Designing a minibinder for an Actinocorallia sigma factor

The target is an RNA polymerase sigma-70 factor of the ECF subfamily, from Actinocorallia. Its binding site is mostly helical, with a nonpolar patch beside a polar, acidic stretch.

Target sequence: MNNPVTAHHDDPTFLVRRAQRGDLTALATLLQQITPFIERICRPIASQDTPDAVQESLIVIYQNLGALEKPAAIYSWVRIIALREAIRVARIAGRVIATDVIEIVGSNSPQLGTEIRDVLGRLTPEHRTMLTLRHVQELDEQTVAKSLDLPLGTVRSRLFRARRAFRDAWEGEAAAG

Starting minibinder, 69 residues: DEELRGVLRIFMILFQAFMRSVDRRIRRFIRSGDFSPESRRRLRRLFRRKAARLRAIWDELLRELRRRR

Backbone model:
């Protein structure tokens, strides 16, 4: 029986639970349904390398779906994975520095206001990257460290300096006003 | 039979994503103009790693299918 209302197909909890219980058809359907969502998240970050990020994301999701404790959180969980993989791919792409990728993410984030985006644009690439990953994309410090291939302590010290740089630039922006 | 179809669908989704990734990486490599032995080696290692991961997933899917017979 066809379901004429797409809202039921947009609720993935049913598919996630079945996939976690070993239903291979449900898992295939879930992977197929989340692919365009992953692509939309990856495109602003990875640009021409979006296929790399989508491929990595799908593998990670396939391998770790059993670890998702709350099926209703599937899209939040997938988003974190897609962001992490897109950033990793953009960094590994060689001549493109993380700054270009992070600026694209920052400019496309619905949570980022115009004033914050302008201040982020005035920071060094390293500081902007740290703040965008940690506070705009809400990745925890361990995930940031993995994404950038840095020791956790290095991530913490760079975040500290990045927050200070943001505060100084923000206060200078407001004074210039 | 239904389970075999599920296994094939899962693998084909991952394989198509892999093939799109390979195609993109090859085009990027050509466009870069950097054909040094080191650059070629890095590309080859990347593809081997991606292929090995897919092979491992295929093997796991087949093992899962056999456990259910």
């Amino acid at each position: 029986m066809n379901n004429p209302v797409t809202a039921h197909h947009d609720d993935p909890t049913f598919l996630v639970r079945r996939a976690q219980r070993g239903d291979l058809t449900a898992l295939a359907t879930l992977l197929q349904q989340i692919t365009p969502f992953i692509e939309r998240i990856c495109r602003p970050i990875a640009s021409q390398d979006t296929p790399d990020a989508v491929q990595e994301s799908l593998i990670v999701i396939y391998q770790n779906l059993g670890a998702l404790e709350k099926p209703a959180a599937i899209y939040s969980w997938v988003r974190i994975i897609a962001l992490r993989e897109a950033i990793r791919v953009a960094r590994i792409a060689g001549r493109v520095i993380a700054t270009d990728v992070i600026e694209i993410v920052g400019s496309n984030s619905p949570q980022l206001g115009t004033e914050i985006r302008d201040v982020l644009g005035r920071l060094t690439p390293e500081h902007r990257t740290m703040l965008t990953l940690r506070h705009v994309q809400e990745l925890d410090e361990q995930t940031v460290a993995k994404s950038l291939d840095l020791p956790l302590g290095t991530v913490r010290s760079r975040l500290f300096r990045a927050r200070r740089a943001f505060r100084d630039a923000w206060e200078g922006e407001a004074a210039a006003g | 039979d239904e389970e075999l179809r599920g296994v094939l669908r899962i693998f084909m989704i991952l394989f198509q994503a892999f093939m799109r990734s390979v195609d993109r990486r090859i085009r990027r490599f050509i466009r870069s103009g950097d054909f040094s032995p080191e650059s070629r080696r890095r590309l080859r290692r990347l593809f081997r790693r991606k292929a090995a991961r897919l092979r491992a997933i295929w093997d796991e899917l087949l093992r899962e299918l056999r456990r259910r017979r």

Two binder helices lie across the site, from the patch around target L24, A28 and Y62 to the acidic target residues D49, D52 and E56. All structures and binding outcomes here are computational estimates, and none has been measured.

1. Problem: Explain what V7W and R53I do to binding. Solution: They impair predicted binding, so the starting design stays. Binder V7, in helix 1, only grazes target L24, while R53, in helix 2, forms a salt bridge with target E56 and rests against target I59. The variant has no reliable pose. Isoleucine cannot keep that bridge, but the bulky tryptophan may also contribute.

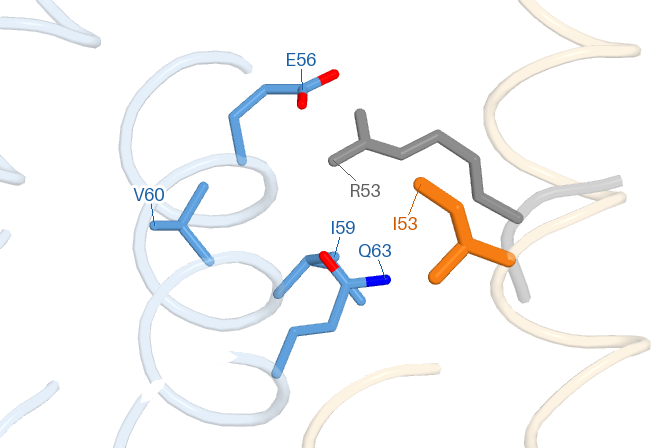
R53I near target E56 and I59, with the old side chain gray, the new one orange and target residues blue. These views use one predicted model apiece and draw its polar contacts as dashes; a bond that most other predictions lack is treated as absent in the text.

2. Problem: Please excuse the basic question, but what do R20A and R25I do to affinity? Solution: They raise predicted affinity, and both are kept. In binder helix 1, position 20 brushes target P51 before and after, while position 25 loses its salt bridge with target D52 and has no steady partner. The contacts do not explain the gain.

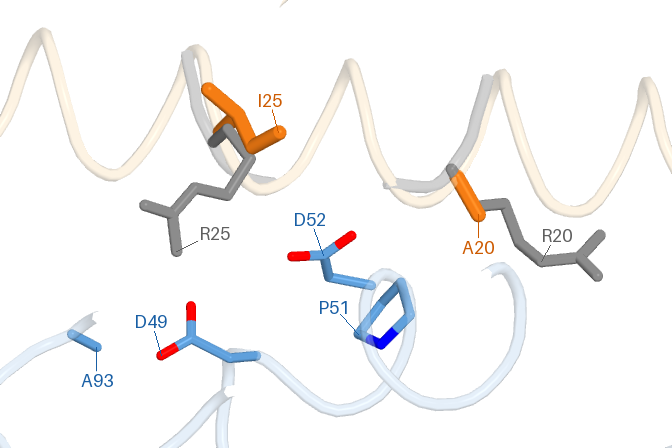
R25I and R20A near target D49, P51, D52 and A93.

3. Problem: Do E3Q and I25K make this a weaker binder? Solution: Yes, it is predicted to be weaker than the best design so far, and both are dropped. In helix 1, binder Q3 grazes target G22 as well as L24, and K25 restores a salt bridge with target D52. Elsewhere, binder R68 leaves target L24. An added salt bridge evidently does not guarantee a better design.

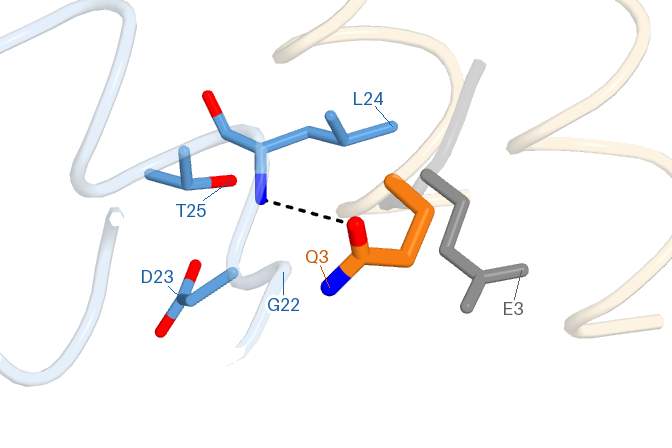
E3Q near target G22 and L24.

4. Problem: Explain how E3Q and S21T affect binding. Solution: They weaken modelled binding and are discarded. Binder position 3 still only skims target L24. In helix 1, binder S21 hydrogen-bonds to target D52, whereas T21 bonds to target Q55 and the backbone of target P51. Binder K50 loses its own bond to Q55, so threonine may disturb the polar network, though neither change is tested alone.

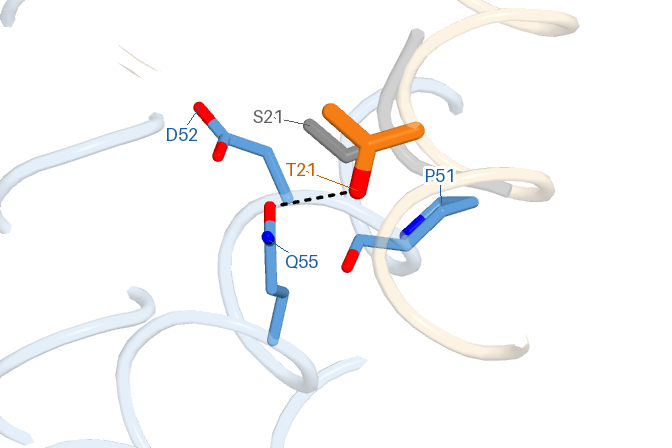
S21T among target P51, D52 and Q55.

5. Problem: What do I10Y and A17Y do to affinity? Solution: They greatly reduce predicted affinity, and neither stays. In helix 1, binder I10 nestles among target L24, L27, A28 and Y62, and binder A17 lies against target Q55. The variant cannot be placed with confidence. Tyrosine is plausibly too large for one or both spaces.

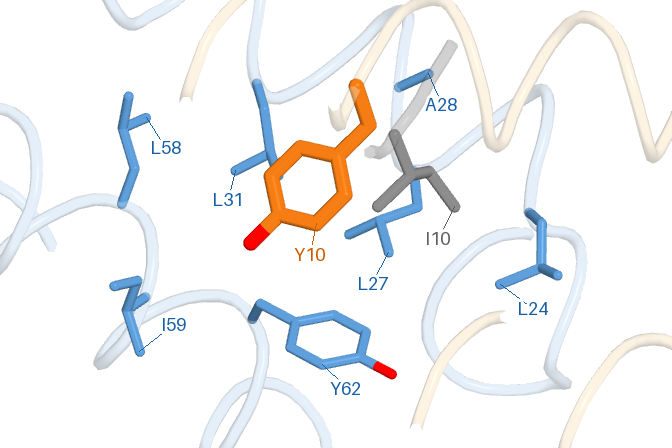
I10Y among target L24, L27, A28 and Y62.

6. Problem: Do I13N and E60D weaken the binder? Solution: Yes, predicted binding is far weaker, and both are rejected. Binder I13, in helix 1, sits against target A28, L31 and Q32, while binder E60, in helix 2, just reaches target Y62. No dependable pose emerges. A polar amide may suit the largely nonpolar surroundings of position 13 poorly, but E60D could share the blame.

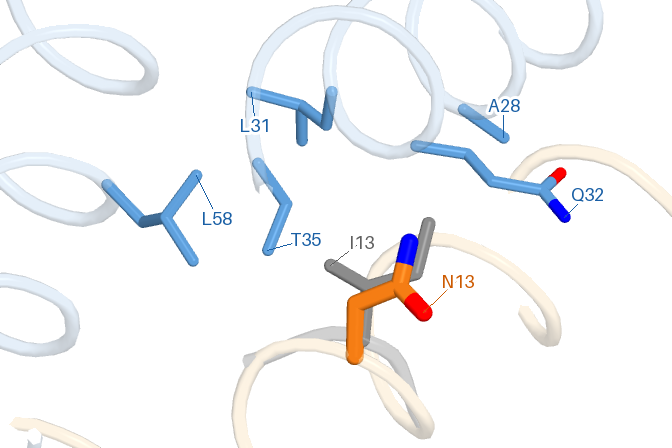
I13N near target A28, L31 and Q32, with the variant laid onto the earlier design's pose.

7. Problem: Explain what F18L and E64I do to binding. Solution: They enhance predicted binding and join the best design so far. In helix 1, binder L18 settles against target Q55, which F18 only grazes. In helix 2, I64 lightly meets target L24, where E64 has no steady partner. Binder L14 also gains contact with target I59, and binder E60 hydrogen-bonds to target Y62. The helices seem to seat better, though the credit cannot be divided.

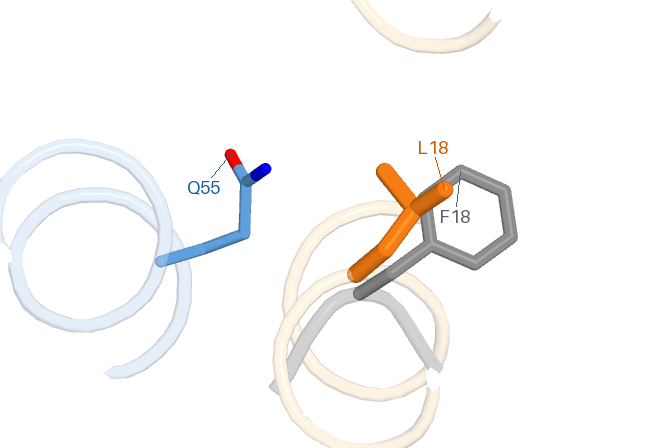
F18L beside target Q55.

8. Problem: A basic question: what do L18A and R24H do to affinity? Solution: They sharply reduce computed affinity and are set aside. Binder A18 still touches target Q55. Further along helix 1, H24 keeps the arginine's hydrogen bond to the target Q48 backbone, but its salt bridge with target D49 becomes a hydrogen bond. Binder L14 loses target I59, and binder K50 loses its bridge to target E56, suggesting a wider loosening.

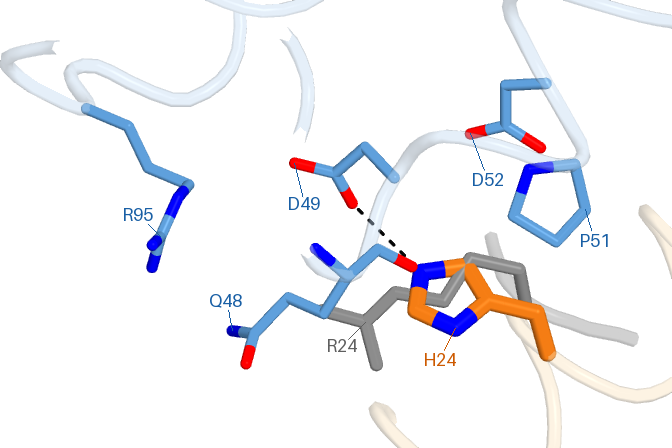
R24H near target Q48, D49 and P51.

9. Problem: Do S21D and R53L make this a weaker binder? Solution: Yes, far weaker in the prediction, so neither is kept. Binder S21 hydrogen-bonds to target D52, and binder R53 pairs with target E56. The variant's placement is uncertain, but adding a negative charge and removing a positive one probably suits this acidic surface badly.

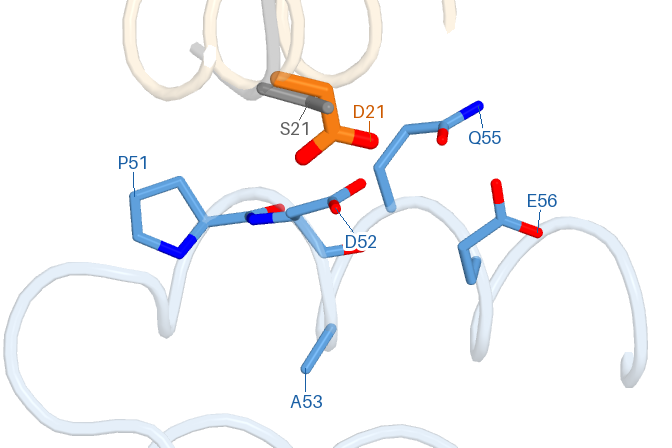
S21D near target D52, Q55 and E56, with the variant laid onto the earlier design's pose.

10. Problem: Explain the effect of E60D and I64V on binding. Solution: They severely impair predicted binding and are dropped. Both shorten side chains in binder helix 2. D60 retains the hydrogen bond to target Y62, while V64 loses a faint contact with target L24. Such small differences do not account for so large a drop.

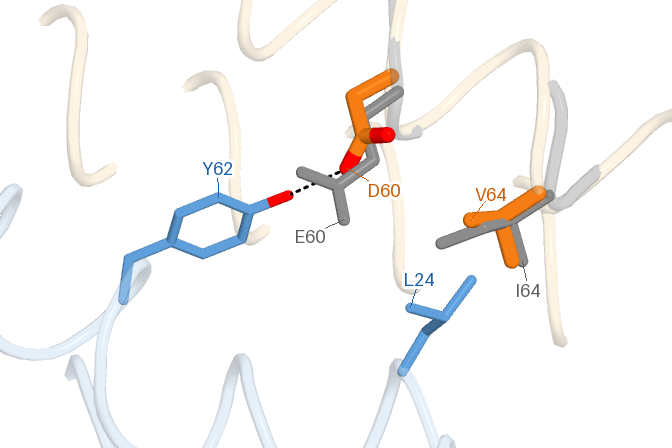
E60D and I64V near target L24 and Y62.

11. Problem: What happens to affinity with S21T and R53K? Solution: It is predicted to fall steeply, and neither change stays. Binder S21 contacts target D52 and Q55, and binder R53 contacts target E56 and I59, but the variant finds no trustworthy pose. The hydroxyl and the positive charge both survive, so side-chain shape probably matters at one or both positions.

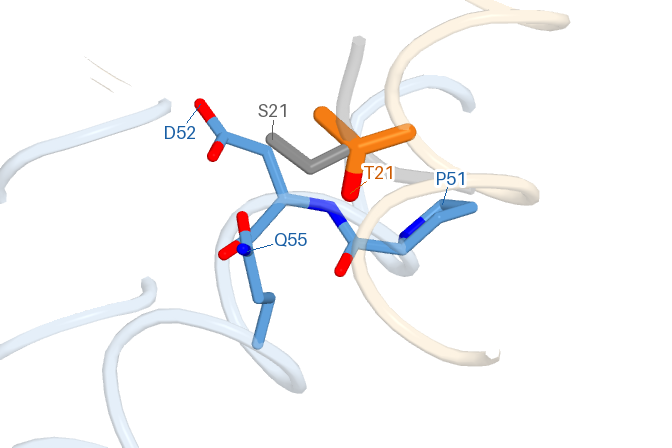
S21T beside target P51, D52 and Q55.

12. Problem: Do R9H and L18Y weaken binding? Solution: Yes, modelled binding is much weaker, and both are discarded. Binder R9, in helix 1, lies on target A28 and hydrogen-bonds to target T29 and Q32, while binder L18 meets target Q55. The new contacts cannot be assigned reliably. Histidine may lack the reach for those bonds, and tyrosine may fit less well than leucine.

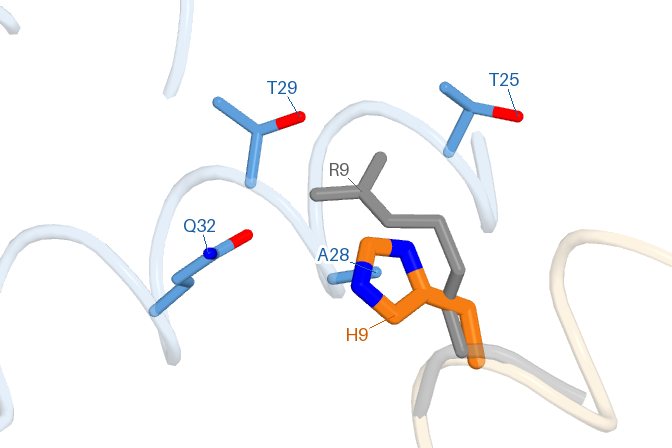
R9H near target A28, T29 and Q32.

13. Problem: Explain what R24S and R40I do to binding. Solution: They enhance predicted binding and are carried forward. Binder R24 bonds to target Q48 and D49 but lies near the like charge of target R95, whereas S24 simply rests on target P51. Binder R28 gains a salt bridge with target D52 and contact with target A93. Position 40, in binder helix 2, has no steady target contact either way. Less repulsion and more room for R28 may explain the gain, though R24S is not tested alone.

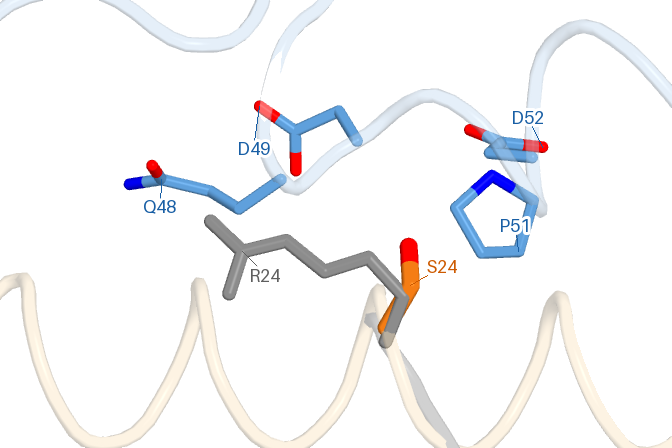
R24S near target Q48, D49, P51 and D52, with the earlier binder laid onto the variant's pose.

14. Problem: Forgive the simple question, but what do S21L and R48F do to affinity? Solution: They reduce expected affinity and are not kept. Binder L21 leans on target P51 and D52 but lacks serine's hydrogen bond to D52, and binder R28 loses its bridge to that residue. Binder L14 also parts from target I59. Position 48, in binder helix 2, makes no lasting contact before or after, so the bulkier residue at 21 is the likelier cause.

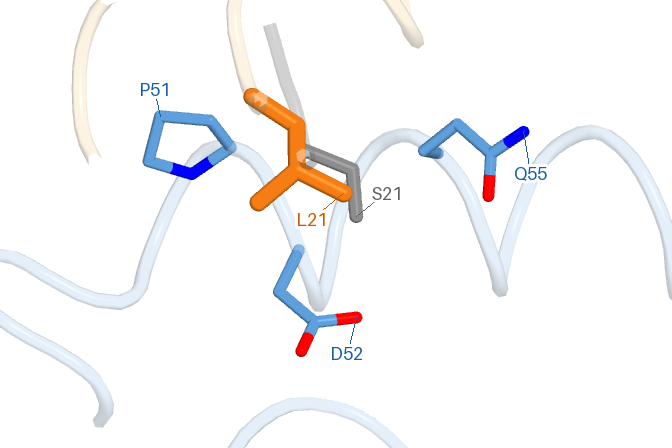
S21L among target P51, D52 and Q55.

15. Problem: Do I10M and L18Y make this a weaker binder? Solution: Yes, it is predicted to be far weaker, and both are rejected. Binder M10 trades contact with target L24 for target L31, which binder I13 no longer touches. Binder Y18 only skims target Q55, and the bridge from binder R28 to target D52 disappears. Either change could upset the close fit of helix 1.

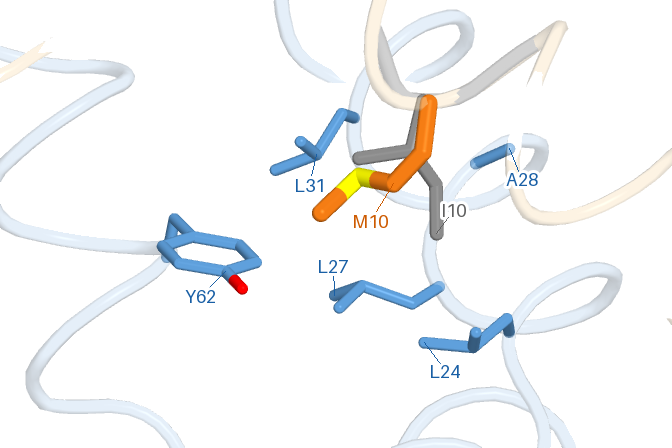
I10M among target L24, L27, A28, L31 and Y62.

16. Problem: Explain how R9P and I64F affect binding. Solution: They greatly impair computed binding, and neither stays. Binder P9 loses the hydrogen bonds to target T29 and Q32 and hardly reaches target A28. Binder F64 makes fuller contact than I64, lying against target G22 and L24, but the pose shifts and binder R28 loses its bridge to target D52. The missing bonds and proline's tendency to distort helices are plausible causes, although F64 may contribute.

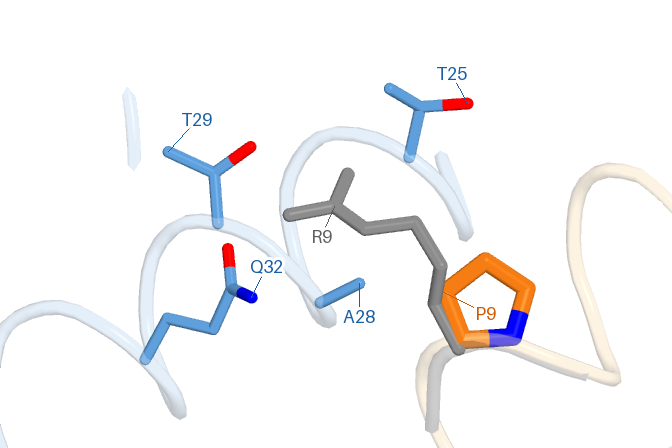
R9P near target A28, T29 and Q32.

The best design overall comes from step 13 and carries F18L, R20A, R24S, R25I, R40I and E64I. It is predicted to bind far better than the start, with a confidently modelled interface.

Final sequence: DEELRGVLRIFMILFQALMASVDSIIRRFIRSGDFSPESIRRLRRLFRRKAARLRAIWDELLRILRRRR

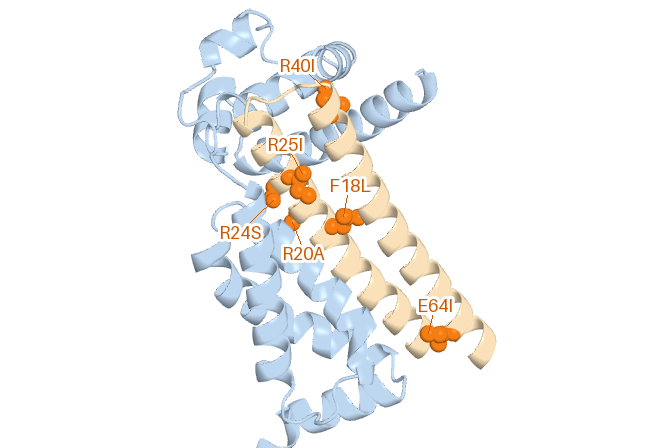
The whole final complex, with the target pale blue, the binder pale orange and side chains that differ from the start as orange spheres.

The predictions favor a core of aliphatic binder side chains. I10 and I13 cover the patch around target A28, while L14 and I57 meet target I59 and Y62. Against target Q55, they favor a small residue at binder position 17 and leucine at 18.

Around this core, the favored design has polar groups with suitable reach. Binder R9 bonds to target T29 and Q32, binder S21 to target D52, binder E60 to target Y62, and binder R68 to the target G22 backbone. The binder's positive R28, K50 and R53 complement target D49, D52 and E56. Positive charge is not wanted everywhere, however, since the better designs give up arginines at binder positions 20, 24 and 25.

The predictions argue against tyrosine at binder positions 10, 17 and 18, asparagine at 13, larger or acidic residues at 21, replacing R9 or R53, and shortening E60 and I64 together. Because every step pairs two changes, these single-position preferences remain inferences, best supported at 21 and 53, where several different replacements all accompany weaker predicted binding.